# Reading a Transposase Groove, One Side Chain at a Time

Some protein surfaces offer a binder a single kind of chemistry. This one offers two, side by side. A greasy strip of isoleucine, leucine, alanine and cysteine runs between helices, and around it sit arginines, lysines, aspartate and glutamate. A binder has to fill the strip with apolar side chains while finding acceptable partners for the charges at its rim. The hard part is knowing which contacts matter.

The target is an IS630 family transposase from bacteria, one of the enzymes that move DNA segments around genomes. The binder is an 85-residue minibinder made of helices, with a loop at its N-terminus. Every structure and binding effect described here is a computer estimate, and none has been tested in the lab.

Target sequence: MPYAKRTINLTARQREYLLDFISRGVRPVQAVKRARILLESDISGGRIPPKELAIAERVDVSVPTVKSVKKSFHDLGRDVEAVVNRKQREKGPRETKITGDVEAHLIALCCSPAPEGYARWTVRLLAEKMVELSYIDEISAMSVSRTLKKTRLSLT

Starting binder sequence: DEEFEFSAEEIEQLLDIQAERAENYKEPFRVAKEAFRKLKKKMGAREARKAVFTILFEVLEEYRENGDTAEEKAEKIRERLKELQ

Predicted structure:
Amino acid sequence: MPYAKRTINLTARQREYLLDFISRGVRPVQAVKRARILLESDISGGRIPPKELAIAERVDVSVPTVKSVKKSFHDLGRDVEAVVNRKQREKGPRETKITGDVEAHLIALCCSPAPEGYARWTVRLLAEKMVELSYIDEISAMSVSRTLKKTRLSLT
Amino acid sequence: DEEFEFSAEEIEQLLDIQAERAENYKEPFRVAKEAFRKLKKKMGAREARKAVFTILFEVLEEYRENGDTAEEKAEKIRERLKELQ
Repeated sequence: MPYAKRTINLTARQREYLLDFISRGVRPVQAVKRARILLESDISGGRIPPKELAIAERVDVSVPTVKSVKKSFHDLGRDVEAVVNRKQREKGPRETKITGDVEAHLIALCCSPAPEGYARWTVRLLAEKMVELSYIDEISAMSVSRTLKKTRLSLT
Repeated sequence: DEEFEFSAEEIEQLLDIQAERAENYKEPFRVAKEAFRKLKKKMGAREARKAVFTILFEVLEEYRENGDTAEEKAEKIRERLKELQ
């Protein structure tokens, strides 16, 4: 029964939870992507999901990630909340590094007009806004400062 | 609390680099770069920066949850900035 074991058959409540989860705009990007994978894979109500390659392309993840999320759904007893919020690998002693897409968001934000009442962005405001806009789960002002200074150095 | 600002001369290089690094936003940044080059000559670097990044940020945020492709976002940015040219 390989199809039944790997199929995603969501209840109406599970679908509502996932749709609400992605609609709020303050959730971690990785959790939102896992929610979207479950929704795209769902066969409930006679839905016909795209092939896993198409899902991976739509959600902007790898095919192994799609497979892993679907496996986790079954491994965690069909608990959608557990799948989207699954335990992250424990971070090492180093700070989280800013990746390419996250860096692009930081640069665009930094170059945008500063908030009302400020002549310029501060690194603390940038860090707060990056988390508020859900570009990254957490980031320190020190990490923002370091990233912006490194980016400046790379331009010359 | 540290303030940070890129100079006008740095902006064009930033747009160029982000068009390469921002895998999901390549076309929006390319369009923004081309528009910045043109608007800089018309209205100066400070005003061009303000116009380009205001529109870029608004388009990226306005359509974040609607599923627009990078190309659709780039076309919307192009349309809004064309009115300034």

Each variant is built on the working design, which is the best binder so far, and is compared with it.

## The N-terminal loop

The first variant carries p.Asp1Ser, at the very start of the binder's loop. Predicted annotation for p.Asp1Ser: affinity-neutral. The working design stays as it is. Asp1 hydrogen-bonds to the target's Thr122 and, through its side chain, to the backbone of target Arg124. Ser1 loses both bonds but still rests against the same two residues. The remaining contact may be enough at this exposed end.

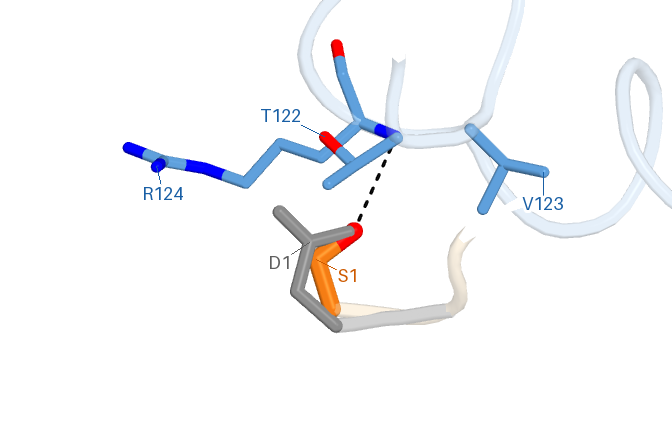
Close-up of p.Asp1Ser near target residues Thr122, Val123 and Arg124, with the old side chain in gray, the new one in orange and the target in blue. Throughout, dashed lines are the polar contacts of just the one model drawn; the text goes by what most predictions agree on, which may be fewer bonds.

The next variant combines p.Asp1Glu and p.Glu2Arg in the loop with p.Gln13His on helix 1. For binding to the target, the trio is predicted to be harmful, and it is set aside. Glu2 pairs backbone to backbone with target Val123, hydrogen-bonds to Ser145 and forms a salt bridge with Lys149. Arg2 keeps the backbone pairing but places a positive charge near that lysine. Glu1 and His13 have only faint contact with target Thr122 and Leu155, and elsewhere binder Arg21 loses its salt bridge to target Glu103. Charge repulsion at Lys149 may contribute, but the three changes can't be separated here.

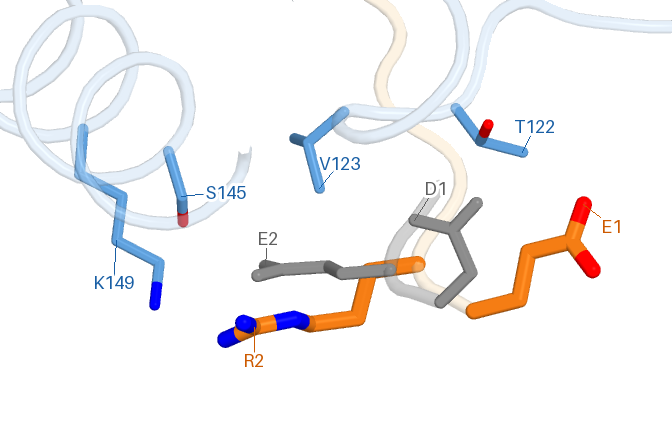
Close-up of p.Glu2Arg and p.Asp1Glu near target residues Thr122, Val123, Ser145 and Lys149.

## Helix 1 and the loop before it

p.Gln18Met sits on helix 1, facing the target's Ala104 and Ile107. To sum it up in a word, the prediction is "better", and Met18 joins the working design. Gln18 packs against both residues and also hydrogen-bonds through its side chain to the backbone of Ala104. Met18 gives up that bond and keeps the packing. An apolar side chain probably suits these apolar neighbors better than a polar one.

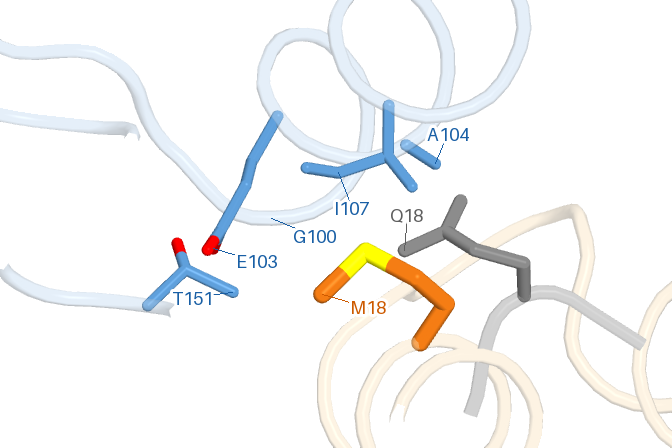
Close-up of p.Gln18Met near target residues Gly100, Glu103, Ala104, Ile107 and Thr151.

p.Glu3Met returns to the N-terminal loop, where residue 3 lies against target Arg120. The short version for p.Glu3Met: likely no change in binding, by prediction, so Glu3 stays. Both side chains pack on Arg120. The model shows no salt bridge from Glu3 to that arginine, so the change removes a nearby negative charge without breaking a defined polar contact. That may be why so little happens.

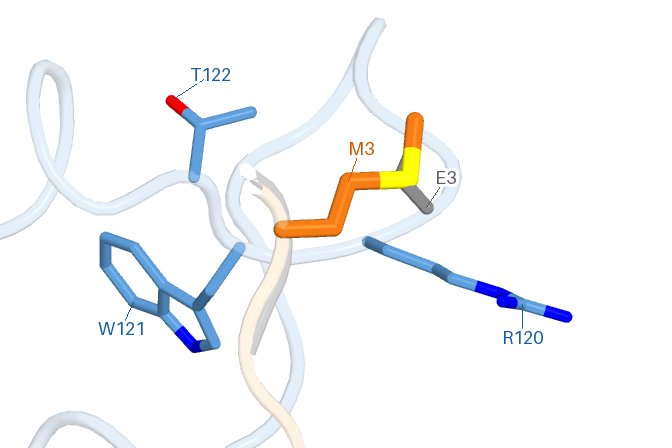
Close-up of p.Glu3Met near target residues Arg120, Trp121 and Thr122.

## The loop after helix 1

Three changes come together next: p.Ala22Arg and p.Glu23Arg in the loop after helix 1, and p.Glu65Lys in the loop after helix 3. The complex between the target and this variant is predicted to bind less tightly than the working design, which is kept. Glu23 uses its backbone to hydrogen-bond to target Asp101, even though its own negative charge lies close to that aspartate. Arg23 makes no steady contact at all, and the neighboring binder residue Asn24 loses its hydrogen bond to Asp101 too. Arg22 gains packing on target Gly100, while Lys65 only grazes Gly25. Losing the hold on Asp101 is a plausible cause, though no single change can be blamed.

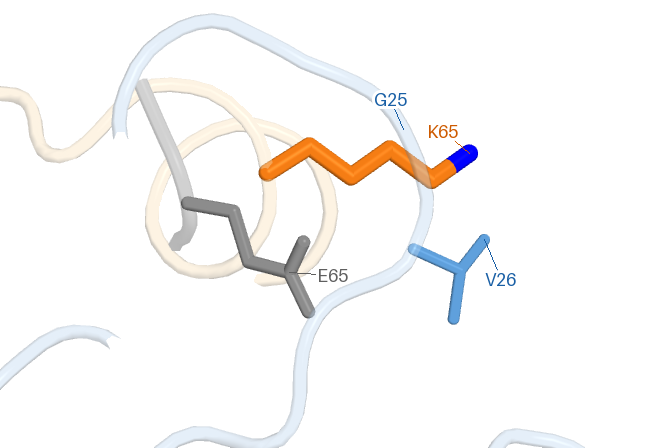
Close-up of p.Glu65Lys near target residues Gly25 and Val26.

Another trio pairs p.Glu2Phe in the N-terminal loop with p.Ala22Lys after helix 1 and p.Arg64Lys after helix 3. The trio vs. the working design: weaker, by prediction, and it goes no further. The binder shifts on the target. Phe2 packs on target Leu148, Lys149 and Arg152, but the backbone pairing with Val123, the bond to Ser145 and the salt bridge to Lys149 all go. Lys22 packs on Asp101. Lys64 loses the side-chain hydrogen bond that Arg64 makes to the backbone of target Leu133. The new packing seems not to repay the lost polar contacts, but the share of each change is unknown.

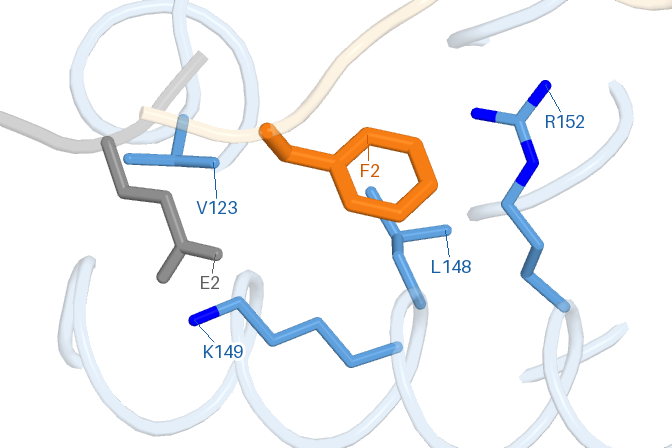
Close-up of p.Glu2Phe near target residues Val123, Leu148, Lys149 and Arg152.

## Apolar faces of helices 1 and 3

p.Met18Phe revisits the helix 1 position above target Ala104 and Ile107. Predicted annotation for p.Met18Phe: affinity-reducing. Met18 stays. Phe18 keeps both contacts and adds packing on target Glu103, yet binder Ile17, next door, loses its contact with Leu155. The bulkier aromatic ring may fit less well here than the slimmer methionine, even though both are apolar.

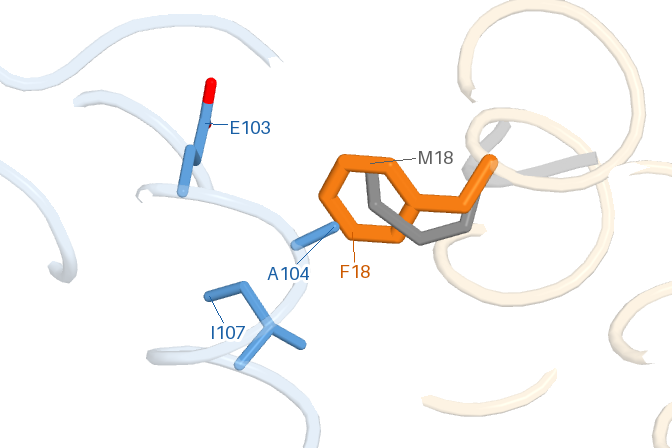
Close-up of p.Met18Phe near target residues Glu103, Ala104 and Ile107.

p.Arg49Phe is on helix 3, where Arg49 has only slight contact with target Cys111. For binding to the target, the change is predicted to be harmful, and Arg49 remains. Phe49 itself packs well, on target Ala108 and Cys111. Its neighbors rearrange, however: binder Phe53 lets go of Cys111, Phe57 trades Leu109 for His105, and Tyr25 loses His105. A large ring may be crowding side chains that already fill this strip.

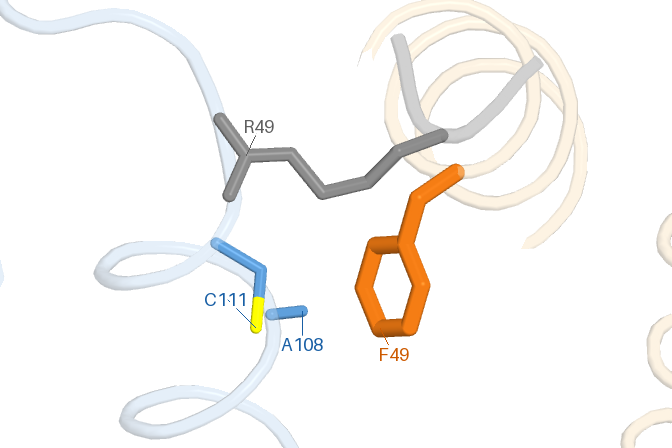
Close-up of p.Arg49Phe near target residues Ala108 and Cys111.

## The N-terminal loop against the greasy strip

p.Phe6Leu changes an aromatic residue where the N-terminal loop approaches helix 1. In a word, the prediction is "worse", and by a large margin, so Phe6 is retained. Phe6 packs on target Cys110, Leu148 and Arg152. Leu6 loses all three and only skims Cys111 and Leu155. The loop's other anchors loosen as well, with Asp1 losing its hydrogen bonds and Glu2 its backbone pairing with Val123. Leucine is apolar too, so the likely shortfall is its smaller size and missing aromatic ring.

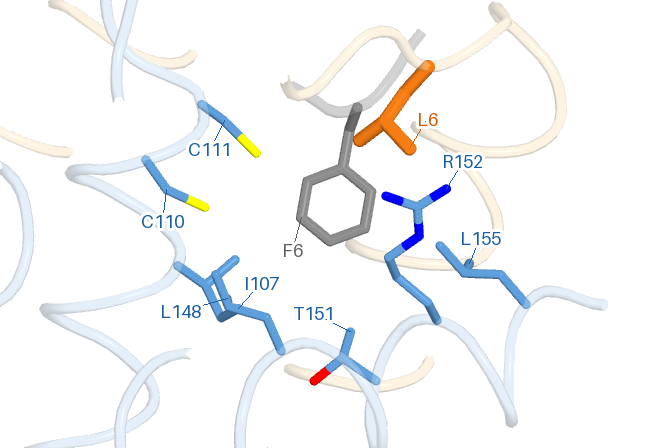
Close-up of p.Phe6Leu near target residues Ile107, Cys110, Cys111, Leu148, Thr151, Arg152 and Leu155.

p.Glu2Arg now appears on its own. The short version for p.Glu2Arg: likely no change in binding, as modeled, and Glu2 is kept. Arg2 gives up the bond to target Ser145 and the salt bridge to Lys149, but holds the backbone pairing with Val123. Several small contacts elsewhere also shift, mostly losses. The contacts alone would suggest a penalty and don't explain why none is predicted. The result does suggest that this change need not be what hurt the earlier trio containing it, although that trio was built on a different working design.

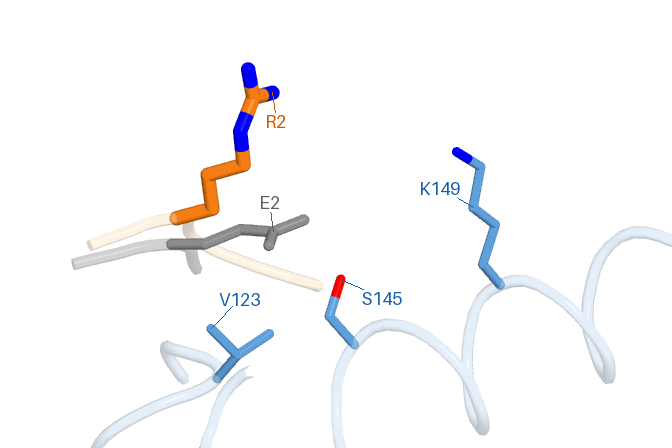
Close-up of p.Glu2Arg near target residues Val123, Ser145 and Lys149.

## Helix 3 and its neighbors

p.Arg49Lys goes back to the helix 3 position beside target Cys111. The complex between the target and this variant is predicted to bind more tightly than the working design, so Lys49 is carried forward. Where Arg49 makes only slight contact, Lys49 packs on Cys111, and binder Phe6 gains contacts with Cys111 and Thr151. The positive charge is preserved, so the gain may come from lysine's smaller side chain settling better against the cysteine.

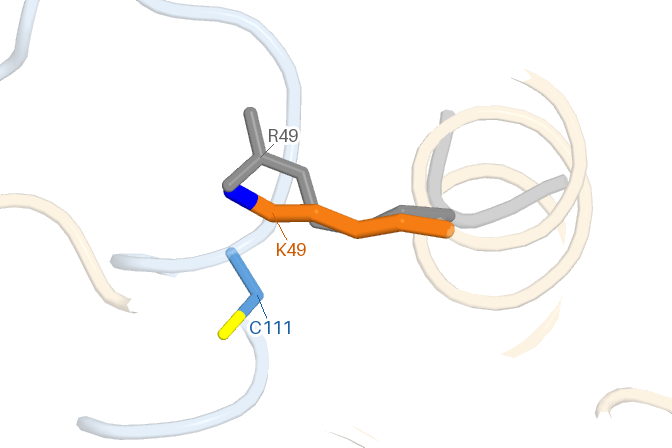
Close-up of p.Arg49Lys near target residue Cys111.

The following variant joins p.Ala8Leu on helix 1, p.Ala22Ser in the loop after it and p.Leu60Phe on helix 3. The trio vs. the working design: stronger, by prediction, and all three changes are carried forward. Ser22 gains a hydrogen bond to target Asp101, which Ala22 could not make with its side chain. Phe60 packs on target His105, where Leu60 only brushes Ala108. Leu8, like Ala8, has no steady target contact. Nearby, binder Ile11 reaches Cys111 and Phe29 reaches Ala108. The new polar contact and the added aromatic surface are both reasonable contributors, but nothing here divides the credit.

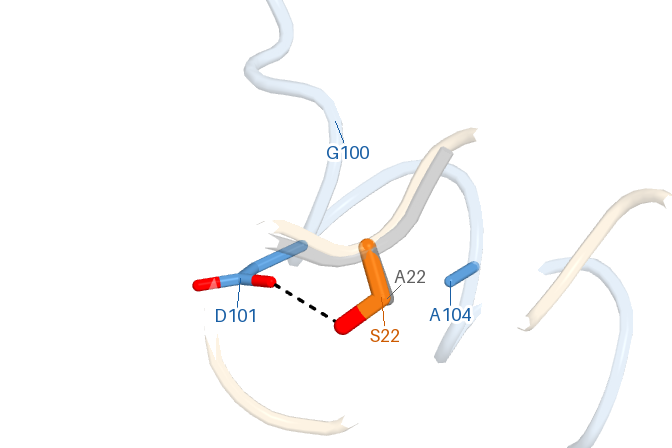
Close-up of p.Ala22Ser near target residues Gly100, Asp101 and Ala104.

## The greasy strip and the far loop

p.Phe6Leu returns, this time with p.Arg64Ala and p.Asp68Glu in the loop after helix 3. Predicted annotation for the trio: strongly affinity-reducing. The working design is unchanged. Leu6 again swaps firm packing, here on target Cys110, Leu148, Thr151 and Arg152, for faint contact. Ala64 loses Arg64's contacts with Pro64, Lys67 and Leu133 of the target, while residue 68 touches nothing steadily before or after. Since p.Phe6Leu alone has already been predicted to cost a great deal, it probably matters here too; the share of the other two remains open.

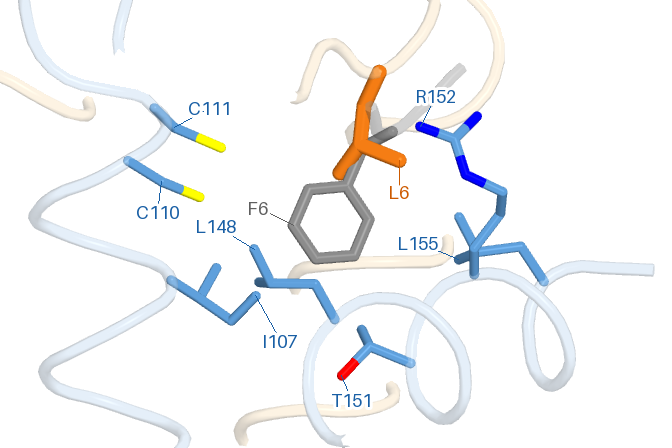
Close-up of p.Phe6Leu, from the variant with p.Arg64Ala and p.Asp68Glu, near target residues Ile107, Cys110, Cys111, Leu148, Thr151, Arg152 and Leu155.

Three apolar positions change at once in p.Leu14Thr on helix 1 and p.Phe53His and p.Phe60Glu on helix 3. For binding to the target, this trio is predicted to be very harmful, and it is dropped. In the working design, Leu14 packs on target Ile107 and Leu155, Phe53 on Ala108, Cys111 and Ser112, and Phe60 on His105. The variant has no reliably modeled placement on the target, so its new contacts can't be read. Putting three more polar side chains in place of apolar ones probably weakens the greasy core, but which one matters most is unknown.

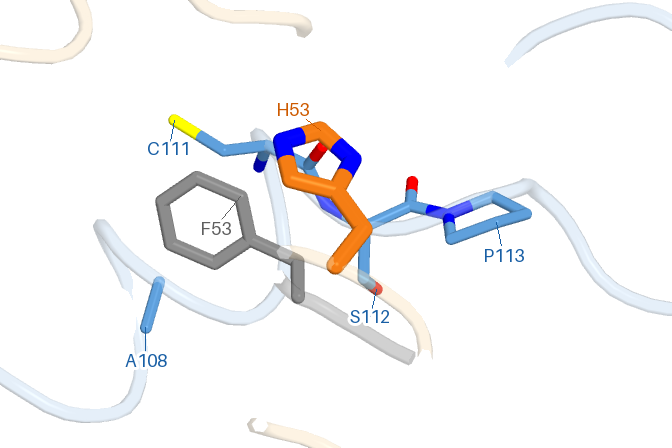
Close-up of p.Phe53His near target residues Ala108, Cys111, Ser112 and Pro113, with the variant laid onto the earlier design's pose.

## The rim and helix 1

p.Arg64Asn tests the loop after helix 3 alone. In a word, the prediction is "neutral", and Arg64 stays. Arg64 packs on target Pro64 and Lys67, bonds to Lys67 through its backbone and reaches the backbone of Leu133 with its side chain. Asn64 loses all of this and comes only loosely near His74. These contacts look numerous, yet they seem to contribute little at this edge.

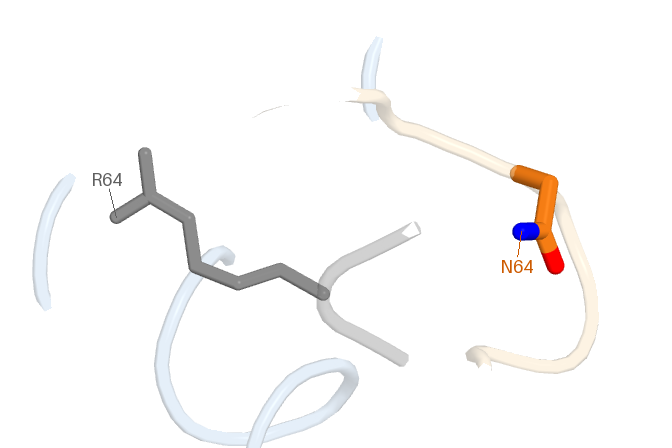
Close-up of p.Arg64Asn, with no target residue near enough to be drawn.

p.Glu5Lys reverses a charge in the N-terminal loop, opposite target Arg120. The short version for p.Glu5Lys: likely no change in binding, again a prediction, so Glu5 remains. The salt bridge to Arg120 disappears and two positive charges now lie close together. In exchange, the backbone of Lys5 hydrogen-bonds to target Arg152, which may offset some of the loss.

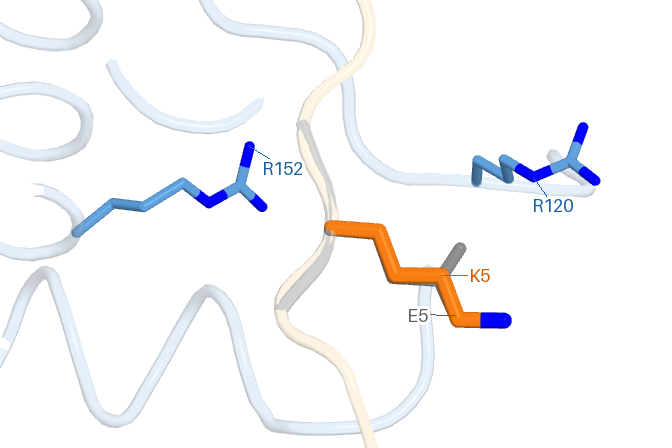
Close-up of p.Glu5Lys near target residues Arg120 and Arg152.

p.Ile17Thr is on helix 1, beside target Thr151 and Leu155. The complex between the target and this variant is predicted to bind less tightly than the working design, and Ile17 is kept. Thr17 holds on to Leu155 but loses Thr151. Binder Ile11 also lets go of Cys111, and Glu23 loses its backbone bond to Asp101, while Phe6 gains Ile107 and Cys111. Threonine is more polar than isoleucine, which probably makes it a poorer match for this apolar surface.

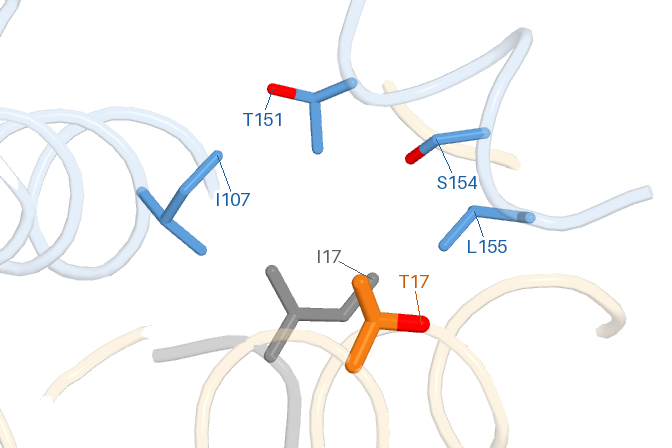
Close-up of p.Ile17Thr near target residues Ile107, Thr151, Ser154 and Leu155.

## The design that remains

The overall best is the working design carrying p.Ala8Leu, p.Gln18Met, p.Ala22Ser, p.Arg49Lys and p.Leu60Phe. It is predicted to bind far better than the starting binder, and its modeled interface is confident.

Final binder sequence: DEEFEFSLEEIEQLLDIMAERSENYKEPFRVAKEAFRKLKKKMGAREAKKAVFTILFEVFEEYRENGDTAEEKAEKIRERLKELQ

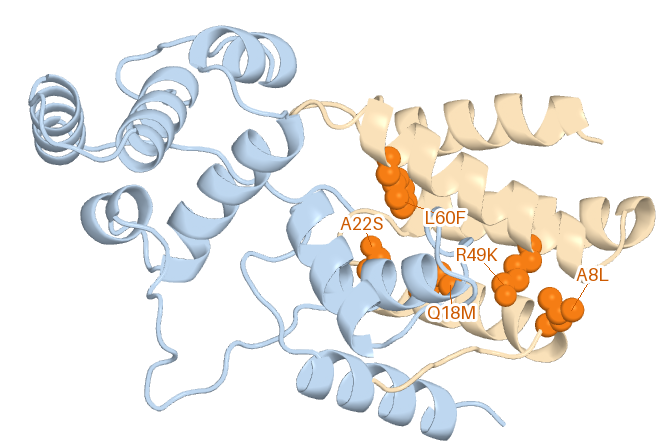
The whole final complex, with the target in pale blue, the binder in pale orange and the side chains that differ from the start shown as orange spheres.

## What this target wants from a binder

The predictions favor a binder that fills the greasy strip first. Phe6 is the clearest anchor: leucine there is predicted to be far worse alone, and far worse again in company. On helix 1, position 17 favors isoleucine over threonine, and position 18 favors methionine over both glutamine and phenylalanine. So apolar character helps, but more bulk does not always. Leu14, Phe53 and Phe60 also face apolar or aromatic target surface, and making all three more polar together is predicted to be very costly, though their separate roles are unresolved.

Position 49, beside target Cys111, favors lysine over arginine, while phenylalanine is predicted to be worse than arginine. A slim, positively charged chain seems to suit it.

Near target Asp101, a small side chain that can hydrogen-bond looks promising. Ser22 arrives in a favorable trio, whereas arginine and lysine at that position appear only in unfavorable ones, so this lesson is tentative.

The rim is more forgiving. Single changes at positions 1, 2, 3, 5 and 64 are predicted to make little difference, even when salt bridges or hydrogen bonds vanish. That tolerance covers only the substitutions tried, and Glu2 is best altered with care, since two trios that change it are predicted to be worse. What to avoid, above all, is shrinking Phe6, adding polarity to the greasy strip, or forcing a large ring into positions 18 or 49.